# Designing an antibody Fv against a DUF4325 protein

The starting design was an antibody Fv modelled against a largely helical face of a DUF4325 domain-containing protein from Bacilli.

Target: MVKLYINNITQNAFSNADGDTVRVEIKKVLSAGNKVEVSFNGFTSVNTSFVNSAFIKLLNDYSFDFIKSNLTFTDTTKQINHMINSRFKFEVEKLKMMA

Starting design: VH: EVQLVESGGGLVQPGGSLRLSCAASGFTISDYWMNWVRQAPGKGLEWVGEIKQMDNIVTTHYAESVKGRFTISRDDSKNSLYLQMNSLKTEDTAVYYCAREPFTDSDSPDDYNYEAPWGQGTTVTVSS VL: DIVMTQTPLSLSVTPGQPASISCKSSQSFSGTLWGPLINWVLQKPGQSPQRLIYEVSNRDSGVPDRFSGSGSGTDFTLKISRVEAEDVGVYYCMQSFIGLTFGQGTKLEIK

The two are predicted to dock like this:
């Protein structure tokens, strides 16, 4: 398990660029065969652009089952959990219903 | 004040059709994910289906028991949700609720966006 | 298909005493990412349902702190630390990740 702190990777959790930077670091850990824990210490909220770029785009490279088993979040808030869960819920339901 | 009001319930024969309405006030219905849930007399809650939107993509999903017979739609100009029920069966007899899931496309949602209100329900009776 | 199984199906509780309701999912909800989308819904007599708890342990606005949720994986619990007369009704656990799936309900009555 490798722990990544978002506040060590980017100053903000707002833009697509912030999210892309975090996603690159996540992929490095996953590609090395390690599970990853992402800490939101220092943040109370995230927005749509960040969540899509940091986490949802991982679905382009990994199955949902793989992400669920290998990626965890810590030091979150109610808002952060809501944003991550709702965006994954929407995309996963859409993928499952296309079959 | 956030409010949901269902209407359009009534008595209908098996094989008939009925359209239920859910009028939303105090929020914009297209900003939130919406569900229809039903409760047969003396029974528990059963999900009927959902309508969702994210990034201007609208999706609907249905419980297997109603798939192909029921259609969920939304009229944003009337801030209203609809359930079109076709080929009704006696087992569709229930109180029908519309319910809001907490979701917003806002980058800074506050606590009231986490509210999940339900309407008062409208009764559908399917019998010959 | 996700199945939610509640126990017990009914409770009769003396006011002021604790109550506990168990909910078991047929599929695991692991990890904070999926922050198990397990909710608790109360339907009081003659009323429409209302959500009490979302994402396992978060109380909705206006829900007294005597209500608490906990659990992980497949096992979730709703606790009422001190039951009051106004708590009478049917409690449902509900998953909200793939559609909505409700447990069978637990009827809470006051002795």
């Amino acid at each position: 398990m490798v722990k990544l702190y978002i506040n060590n990777i980017t100053q903000n959790a707002f833009s697509n660029a912030d999210g892309d930077t975090v996603r690159v670091e996540i992929k490095k850990v996953l590609s090395a065969g390690n599970k990853v824990e992402v800490s939101f210490n220092g943040f109370t909220s995230v927005n749509t652009s960040f969540v899509n770029s940091a986490f949802i785009k991982l679905l382009n490279d990994y199955s949902f089952d793989f992400i669920k088993s290998n990626l965890t979040f810590t030091d979150t808030t109610k808002q952060i959990n809501h944003m991550i869960n709702s965006r994954f819920k929407f995309e996963v339901e859409k993928l499952k219903m296309m079959a | 004040e956030v409010q949901l009001v269902e209407s359009g319930g009534g008595l209908v024969q098996p094989g008939g059709s009925l359209r239920l309405s859910c009028a939303a006030s105090g929020f914009t219905i297209s900003d939130y994910w919406m569900n229809w849930v039903r409760q047969a007399p003396g029974k528990g809650l059963e999900w009927v289906g959902e309508i969702k939107q994210m990034d201007n993509i609208v999706t609907t999903h249905y419980a297997e028991s109603v798939k192909g017979r029921f259609t969920i739609s939304r009229d944003d100009s009337k801030n209203s949700l609809y359930l079109q029920m076709n080929s009704l069966k006696t087992e569709d007899t229930a109180v029908y609720y519309c319910a809001r899931e907490p979701f917003t496309d806002s980058d800074s949602p506050d606590d009231y966006n986490y509210e999940a209100p339900w309407g008062q329900g409208t009764t559908v009776t399917v019998s010959s | 298909d996700i199945v939610m199984t509640q126990t017990p199906l009914s409770l009769s509780v003396t006011p002021g005493q604790p109550a506990s309701i168990s909910c078991k999912s047929s599929q695991s909800f692991s990890g904070t990412l999926w922050g198990p989308l397990i909710n608790w819904v109360l339907q009081k007599p003659g009323q429409s349902p209302q959500r009490l708890i979302y994402e396992v342990s978060n109380r909705d606005s206006g829900v007294p702190d005597r209500f608490s949720g906990s659990g992980s994986g497949t096992d979730f619990t709703l606790k009422i630390s001190r039951v009051e007369a106004e708590d009478v009704g049917v409690y449902y656990c509900m998953q909200s990740f793939i559609g909505l799936t409700f447990g069978q309900g637990t009827k809470l009555e006051i002795k």

Binder residues carry H: (heavy) or L: (light), and target residues have no prefix. Numbering is sequential along each chain.

CDR-H1 and CDR-H2 gathered around Phe90, with salt bridges to Arg87 and Glu93. CDR-H3 reached Asn47, His82 and Lys89, while CDR-L1 covered a hydrophobic patch including Phe64, Phe73 and Phe88.

All structures and shifts in binding were computed, and none was checked by experiment. Each mutant was made from, and compared with, the best design up to that point, called the parent.

## 1. L:Thr32→Asn

L:Thr32→Asn was predicted to bind more tightly and became the parent. In CDR-L1, threonine had rested against Phe73 and hydrogen-bonded to its backbone. Asparagine only grazed that residue, and H:Tyr114 lost contact with His82, so the contacts did not explain the gain.

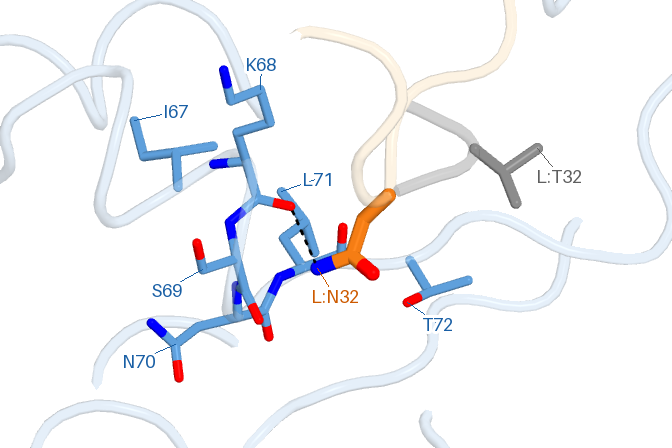
L:Thr32→Asn near Lys68, Leu71 and Thr72, with the old binder laid onto the new pose, the old side chain gray, the new one orange and target residues blue. Here and below, any dashes link polar atoms that lie close in one sampled model; a bond that most other predictions lack is treated as absent in the text.

## 2. H:Met54→Glu/L:Asn32→Lys

Predicted binding was far weaker with H:Met54→Glu/L:Asn32→Lys, and the parent stayed. The CDR-H2 methionine had lain against Ser86, Arg87 and Phe90, while the asparagine skimmed Phe73. Both became charged, but the mutant could not be placed reliably on the target, leaving no new contacts to interpret.

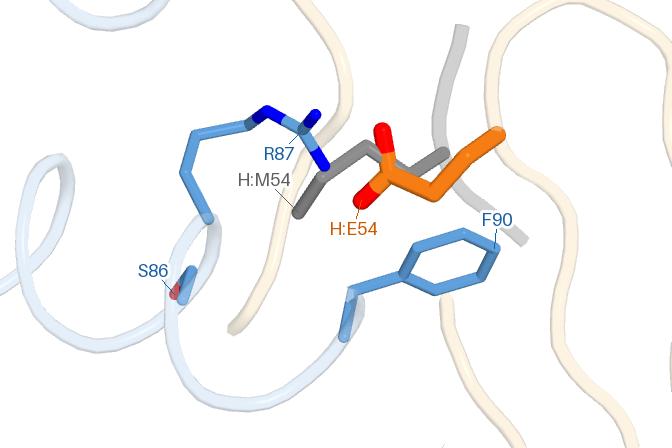
H:Met54→Glu with Ser86, Arg87 and Phe90.

## 3. L:Gly99→Ala

L:Gly99→Ala left predicted binding about the same and was not kept. This CDR-L3 position hydrogen-bonded to Glu93 through its backbone, which alanine could do too. Nearby, H:Thr104 replaced H:Phe103 against Ser86, and CDR-H3 lost some packing on Gln79 and His82.

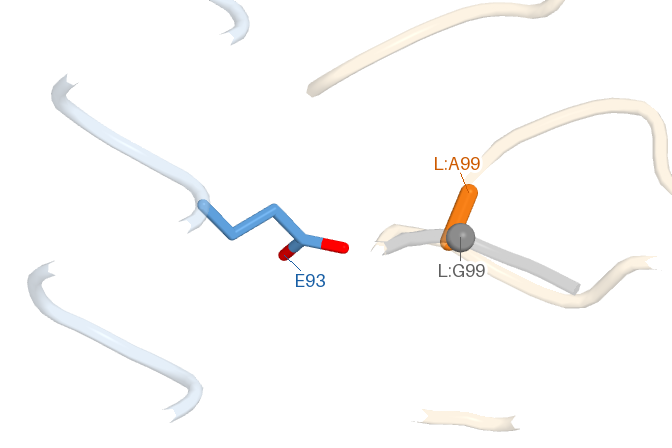
L:Gly99→Ala beside Glu93.

## 4. H:Tyr112→Phe/L:Asn32→Leu

The mutant H:Tyr112→Phe/L:Asn32→Leu was predicted to bind much like the parent, which was retained. In CDR-H3, phenylalanine met Gln79 and His82 as tyrosine had, suggesting that the hydroxyl was dispensable. Leucine, though more hydrophobic than asparagine, still hardly reached Phe73.

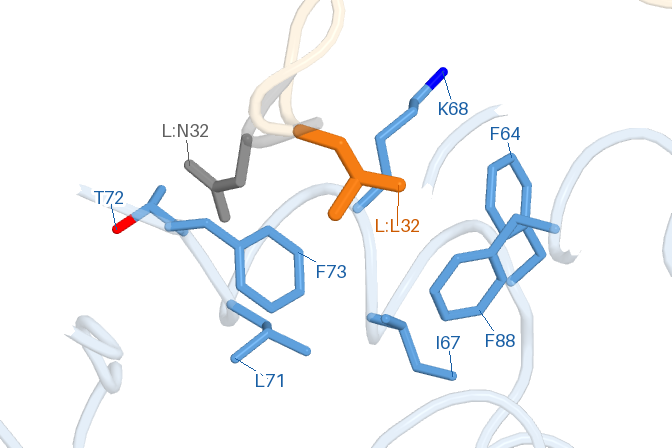
L:Asn32→Leu with Phe64, Thr72, Phe73 and Phe88.

## 5. H:Met54→Glu

Made alone, H:Met54→Glu was predicted to bind more weakly and was dropped. Glutamate still touched Arg87 and Phe90 and formed a salt bridge with Arg87, but it left Ser86. H:Asp55 and H:Asp105 lost their own bridges to Arg87, and H:Thr59 came off Phe90. The added acid probably competed for an arginine that already had partners, while covering Phe90 less well than methionine.

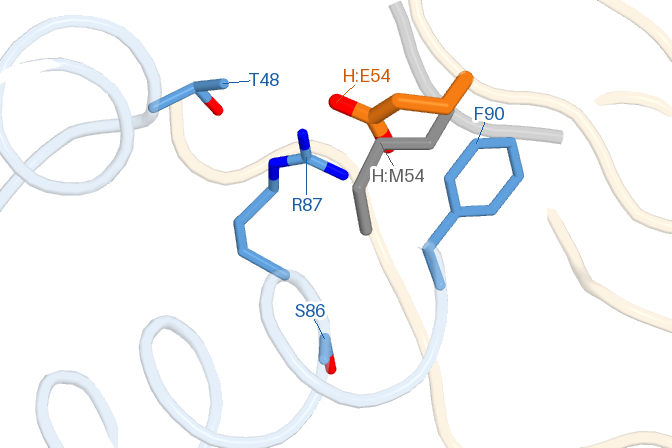
H:Met54→Glu among Thr48, Ser86, Arg87 and Phe90.

## 6. L:Leu33→Ile/L:Pro36→Leu

With L:Leu33→Ile/L:Pro36→Leu, the Fv was predicted to bind more tightly, and both CDR-L1 changes were carried forward. Isoleucine kept leucine's contact with Phe73, added Asn81, Ile84 and Asn85, and hydrogen-bonded to Asn85 through its backbone. Proline had made no lasting contact, whereas L:Leu36 met Asn81. Neighboring L:Leu37 also settled against Asn85. The loop seemed to fit the target helix more closely, though neither change was tested alone.

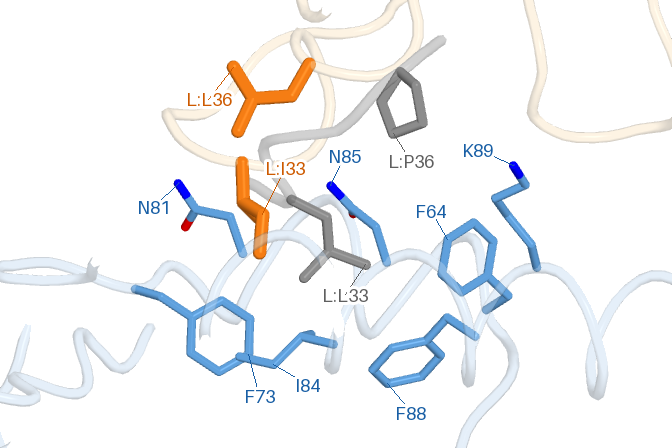
L:Leu33→Ile/L:Pro36→Leu with Phe73, Asn81, Ile84 and Asn85.

## 7. L:Ser28→Asn

L:Ser28→Asn made no clear difference to predicted binding and was set aside. Both residues hydrogen-bonded to Lys68 through the CDR-L1 backbone, which probably made the side chain unimportant.

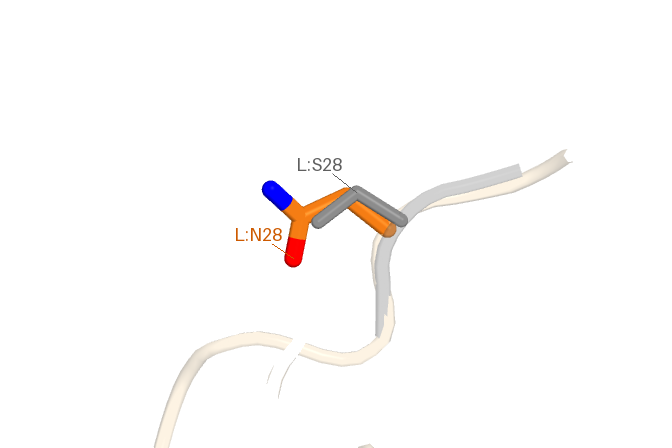
L:Ser28→Asn, with no target residue near enough to draw.

## 8. H:Asp105→Ile/L:Trp34→Glu

H:Asp105→Ile/L:Trp34→Glu was predicted to bind far more weakly and was discarded. Isoleucine gave up the CDR-H3 salt bridge to Arg87 and found no stable partner. Tryptophan had spread across Phe64, Lys68, Phe73 and Phe88, whereas glutamate touched Phe64 and paired with Lys68, and the pose shifted. Removing a large ring from an aromatic patch was plausibly costly, but its effect could not be separated from that of the lost aspartate.

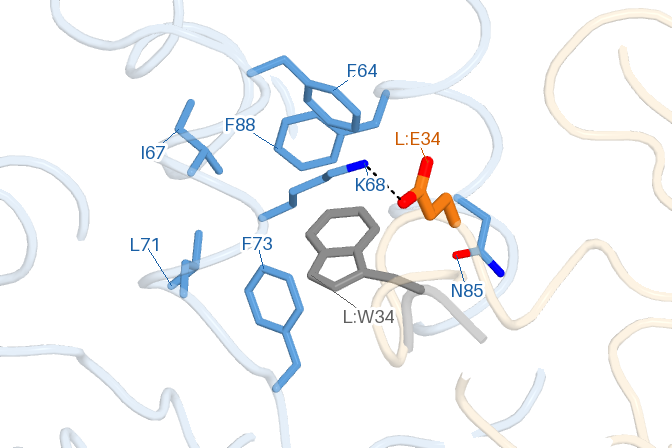
L:Trp34→Glu with Phe64, Lys68, Phe73 and Phe88.

## 9. H:Tyr112→Phe

On its own, H:Tyr112→Phe was predicted to bind about as tightly as the parent and was not adopted. The ring stayed against His82, while tyrosine's hydrogen bond to it disappeared. That bond apparently added little, as can happen when water offers an equally good partner.

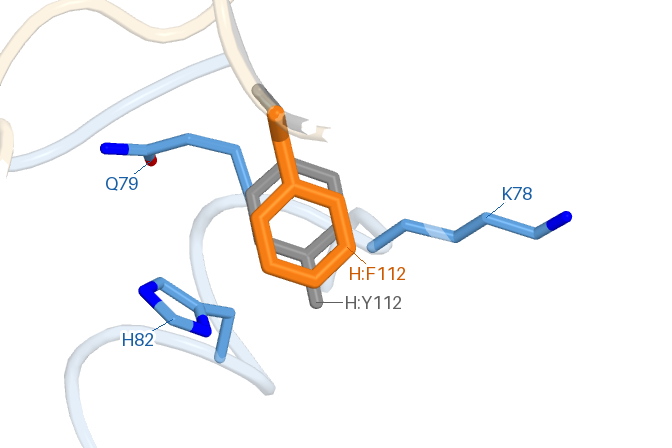
H:Tyr112→Phe near Lys78, Gln79 and His82.

## 10. H:Gln53→Ala/H:Asp55→Trp/L:Asn58→Gln

Far weaker binding was predicted for H:Gln53→Ala/H:Asp55→Trp/L:Asn58→Gln, so the parent stood. Heavy position 53 only brushed Phe90, and light position 58 had no consistent contact, before or after. Tryptophan lay against Thr48, Asn52 and Arg87 but forfeited aspartate's salt bridge to Arg87. The H:Asp105 bridge and the L:Ile33 bond to Asn85 also went. Added bulk seemingly could not replace these polar pairings, although no change was isolated.

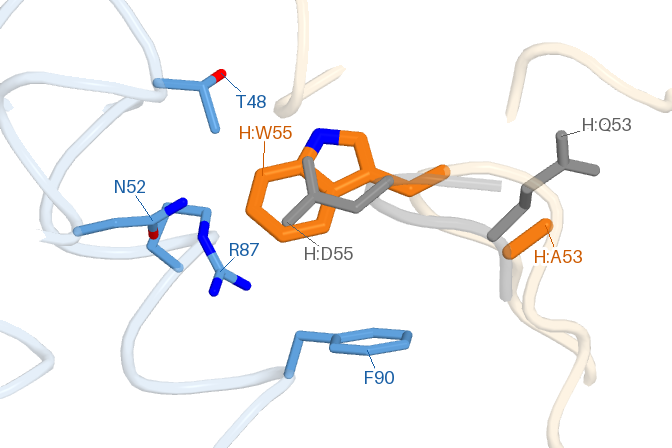
H:Gln53→Ala/H:Asp55→Trp with Thr48, Asn52, Arg87 and Phe90.

## 11. H:Tyr112→Phe/L:Leu37→Trp/L:Asn58→Asp

The combination H:Tyr112→Phe/L:Leu37→Trp/L:Asn58→Asp was predicted to bind more tightly and became the parent. Tryptophan kept leucine's contacts with Asn85 and Lys89 and extended to Phe64. In CDR-L2, aspartate formed a salt bridge with Lys78 where asparagine had been idle. L:Trp34 also gained contact with Ile67 and a hydrogen bond to the Leu71 backbone. Phenylalanine again stayed on His82 without the hydrogen bond. Since that change had been neutral alone, one or both light-chain changes probably supplied the gain.

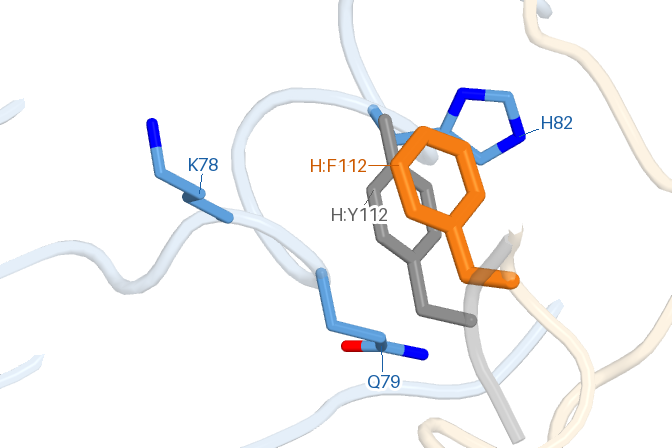
H:Tyr112→Phe alongside Lys78, Gln79 and His82.

## 12. H:Trp33→Thr/H:Lys52→Asp/L:Gly99→Asn

H:Trp33→Thr/H:Lys52→Asp/L:Gly99→Asn weakened predicted binding and was not kept. The CDR-H1 tryptophan had spanned Ser86, Lys89 and Phe90, while threonine scarcely reached Lys89. Aspartate stayed on Phe90 but lost lysine's salt bridge to Glu93, and asparagine lacked glycine's backbone bond to that glutamate. Any of these losses could have contributed.

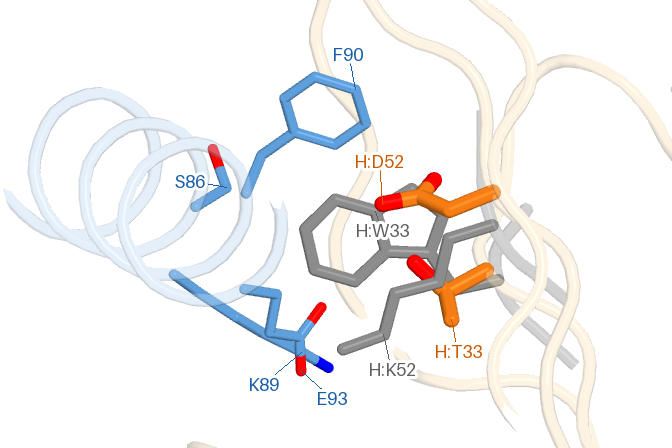
H:Trp33→Thr/H:Lys52→Asp with Ser86, Lys89, Phe90 and Glu93.

## 13. H:Met54→Leu/L:Ser28→Arg

Predicted binding was essentially unchanged by H:Met54→Leu/L:Ser28→Arg, and the parent remained. Leucine left Ser86 but still covered Arg87 and Phe90, consistent with a site that accepts similar hydrophobic side chains. Arginine only glanced off Lys68, losing serine's backbone bond at no evident net cost.

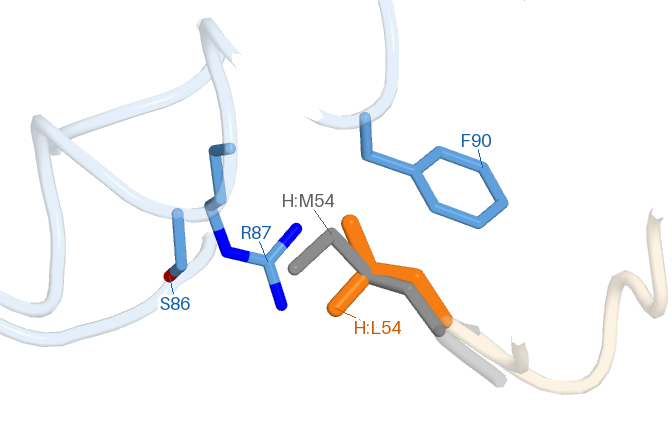
H:Met54→Leu beside Ser86, Arg87 and Phe90.

## 14. H:Phe112→Tyr/L:Ser96→Ala

H:Phe112→Tyr/L:Ser96→Ala was predicted to bind more weakly and was dropped. Tyrosine regained its hydrogen bond to His82, and alanine kept the CDR-L3 backbone bond to Lys89, so these contacts offered no explanation. Elsewhere, H:Thr104 lost its bond to His82, and L:Trp34 lost its Ile67 contact and its bond to the Lys68 backbone. The earlier neutrality of position 112 hinted at an indirect effect of alanine, which was not tested alone.

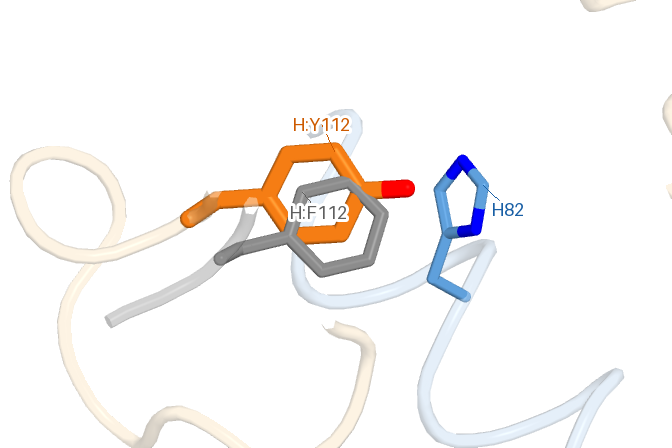
H:Phe112→Tyr next to His82.

## 15. H:Glu50→Lys/H:Lys52→Glu/H:Met54→Ser

With H:Glu50→Lys/H:Lys52→Glu/H:Met54→Ser, binding was predicted to be weaker, and the parent was retained. The CDR-H2 charge swap moved the Glu93 salt bridge from position 52 to 50, but still left an acid near Glu93 and a lysine near Lys89. Serine touched Phe90 and hydrogen-bonded to Arg87, which lost its bridges to H:Asp55 and H:Asp105. This echoed mutant 5, suggesting that a polar residue here disturbed those pairings, though the swap may also have mattered.

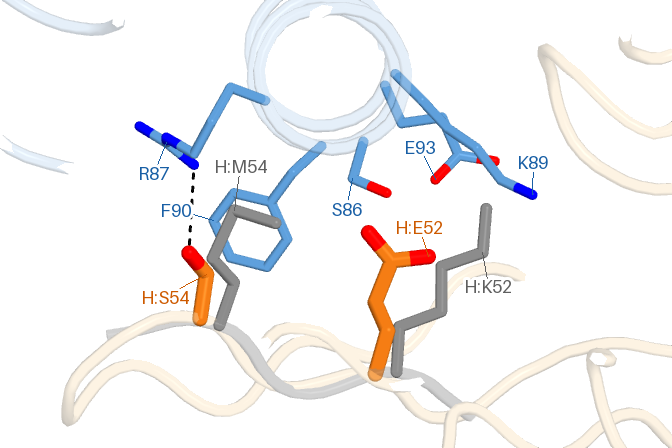
H:Lys52→Glu/H:Met54→Ser with Arg87, Lys89, Phe90 and Glu93.

## 16. H:Trp33→Tyr/H:Asp107→Gly

The mutant H:Trp33→Tyr/H:Asp107→Gly was predicted to bind more weakly and was not adopted. Tyrosine's smaller ring kept Lys89 but missed Ser86 and Phe90. In CDR-H3, aspartate had touched Asn47 and hydrogen-bonded to the Thr48 backbone, whereas glycine merely skimmed Val46 and Met83. Reduced helix coverage, a looser loop or both may have been responsible.

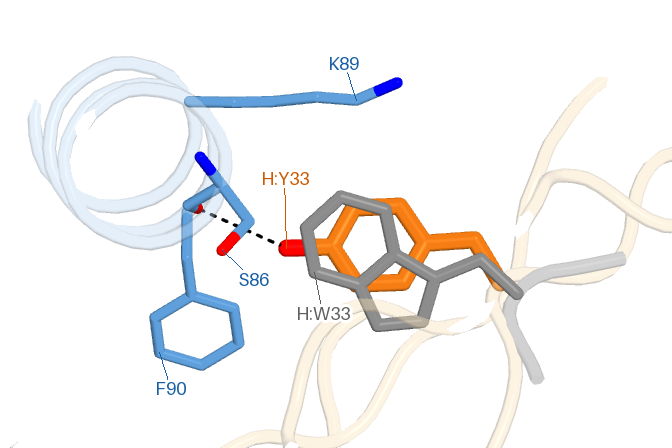
H:Trp33→Tyr with Ser86, Lys89 and Phe90.

## The resulting design

Mutant 11 was the best overall and was predicted to bind far more tightly than the start, with moderate confidence in its modelled interface. It carried H:Tyr112→Phe/L:Thr32→Asn/L:Leu33→Ile/L:Pro36→Leu/L:Leu37→Trp/L:Asn58→Asp. In this model, L:Asn32 hydrogen-bonded to Thr72 and the Phe73 backbone.

Final design: VH: EVQLVESGGGLVQPGGSLRLSCAASGFTISDYWMNWVRQAPGKGLEWVGEIKQMDNIVTTHYAESVKGRFTISRDDSKNSLYLQMNSLKTEDTAVYYCAREPFTDSDSPDDFNYEAPWGQGTTVTVSS VL: DIVMTQTPLSLSVTPGQPASISCKSSQSFSGNIWGLWINWVLQKPGQSPQRLIYEVSDRDSGVPDRFSGSGSGTDFTLKISRVEAEDVGVYYCMQSFIGLTFGQGTKLEIK

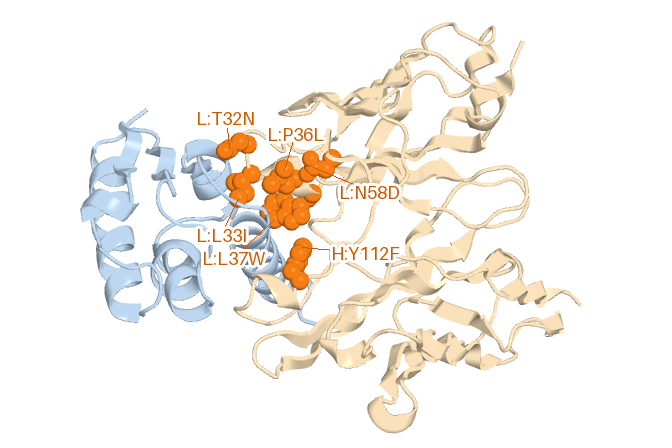
The whole final complex, with the target pale blue, the binder pale orange and side chains that differ from the start as orange spheres.

## What this target wants

On the light chain, the predictions favored a hydrophobic CDR-L1: large aromatics at L:34 and L:37 around Phe64, and aliphatic residues at L:33 and L:36 against the helix near Asn81. They also favored asparagine over threonine at L:32, and a design with an acid at L:58 facing Lys78.

On the heavy chain, they favored tryptophan at H:33 and methionine or leucine at H:54 over Phe90. The preferred designs kept acids at H:55 and H:105 for Arg87, lysine at H:52 for Glu93, aspartate at H:107 by Thr48 and an aromatic ring at H:112 against His82.

Many of these preferences were inferred from combined changes. Together, the predictions argued against shrinking the interface tryptophans, making H:54 polar, or gaining a new contact at the expense of the existing salt bridges to Arg87.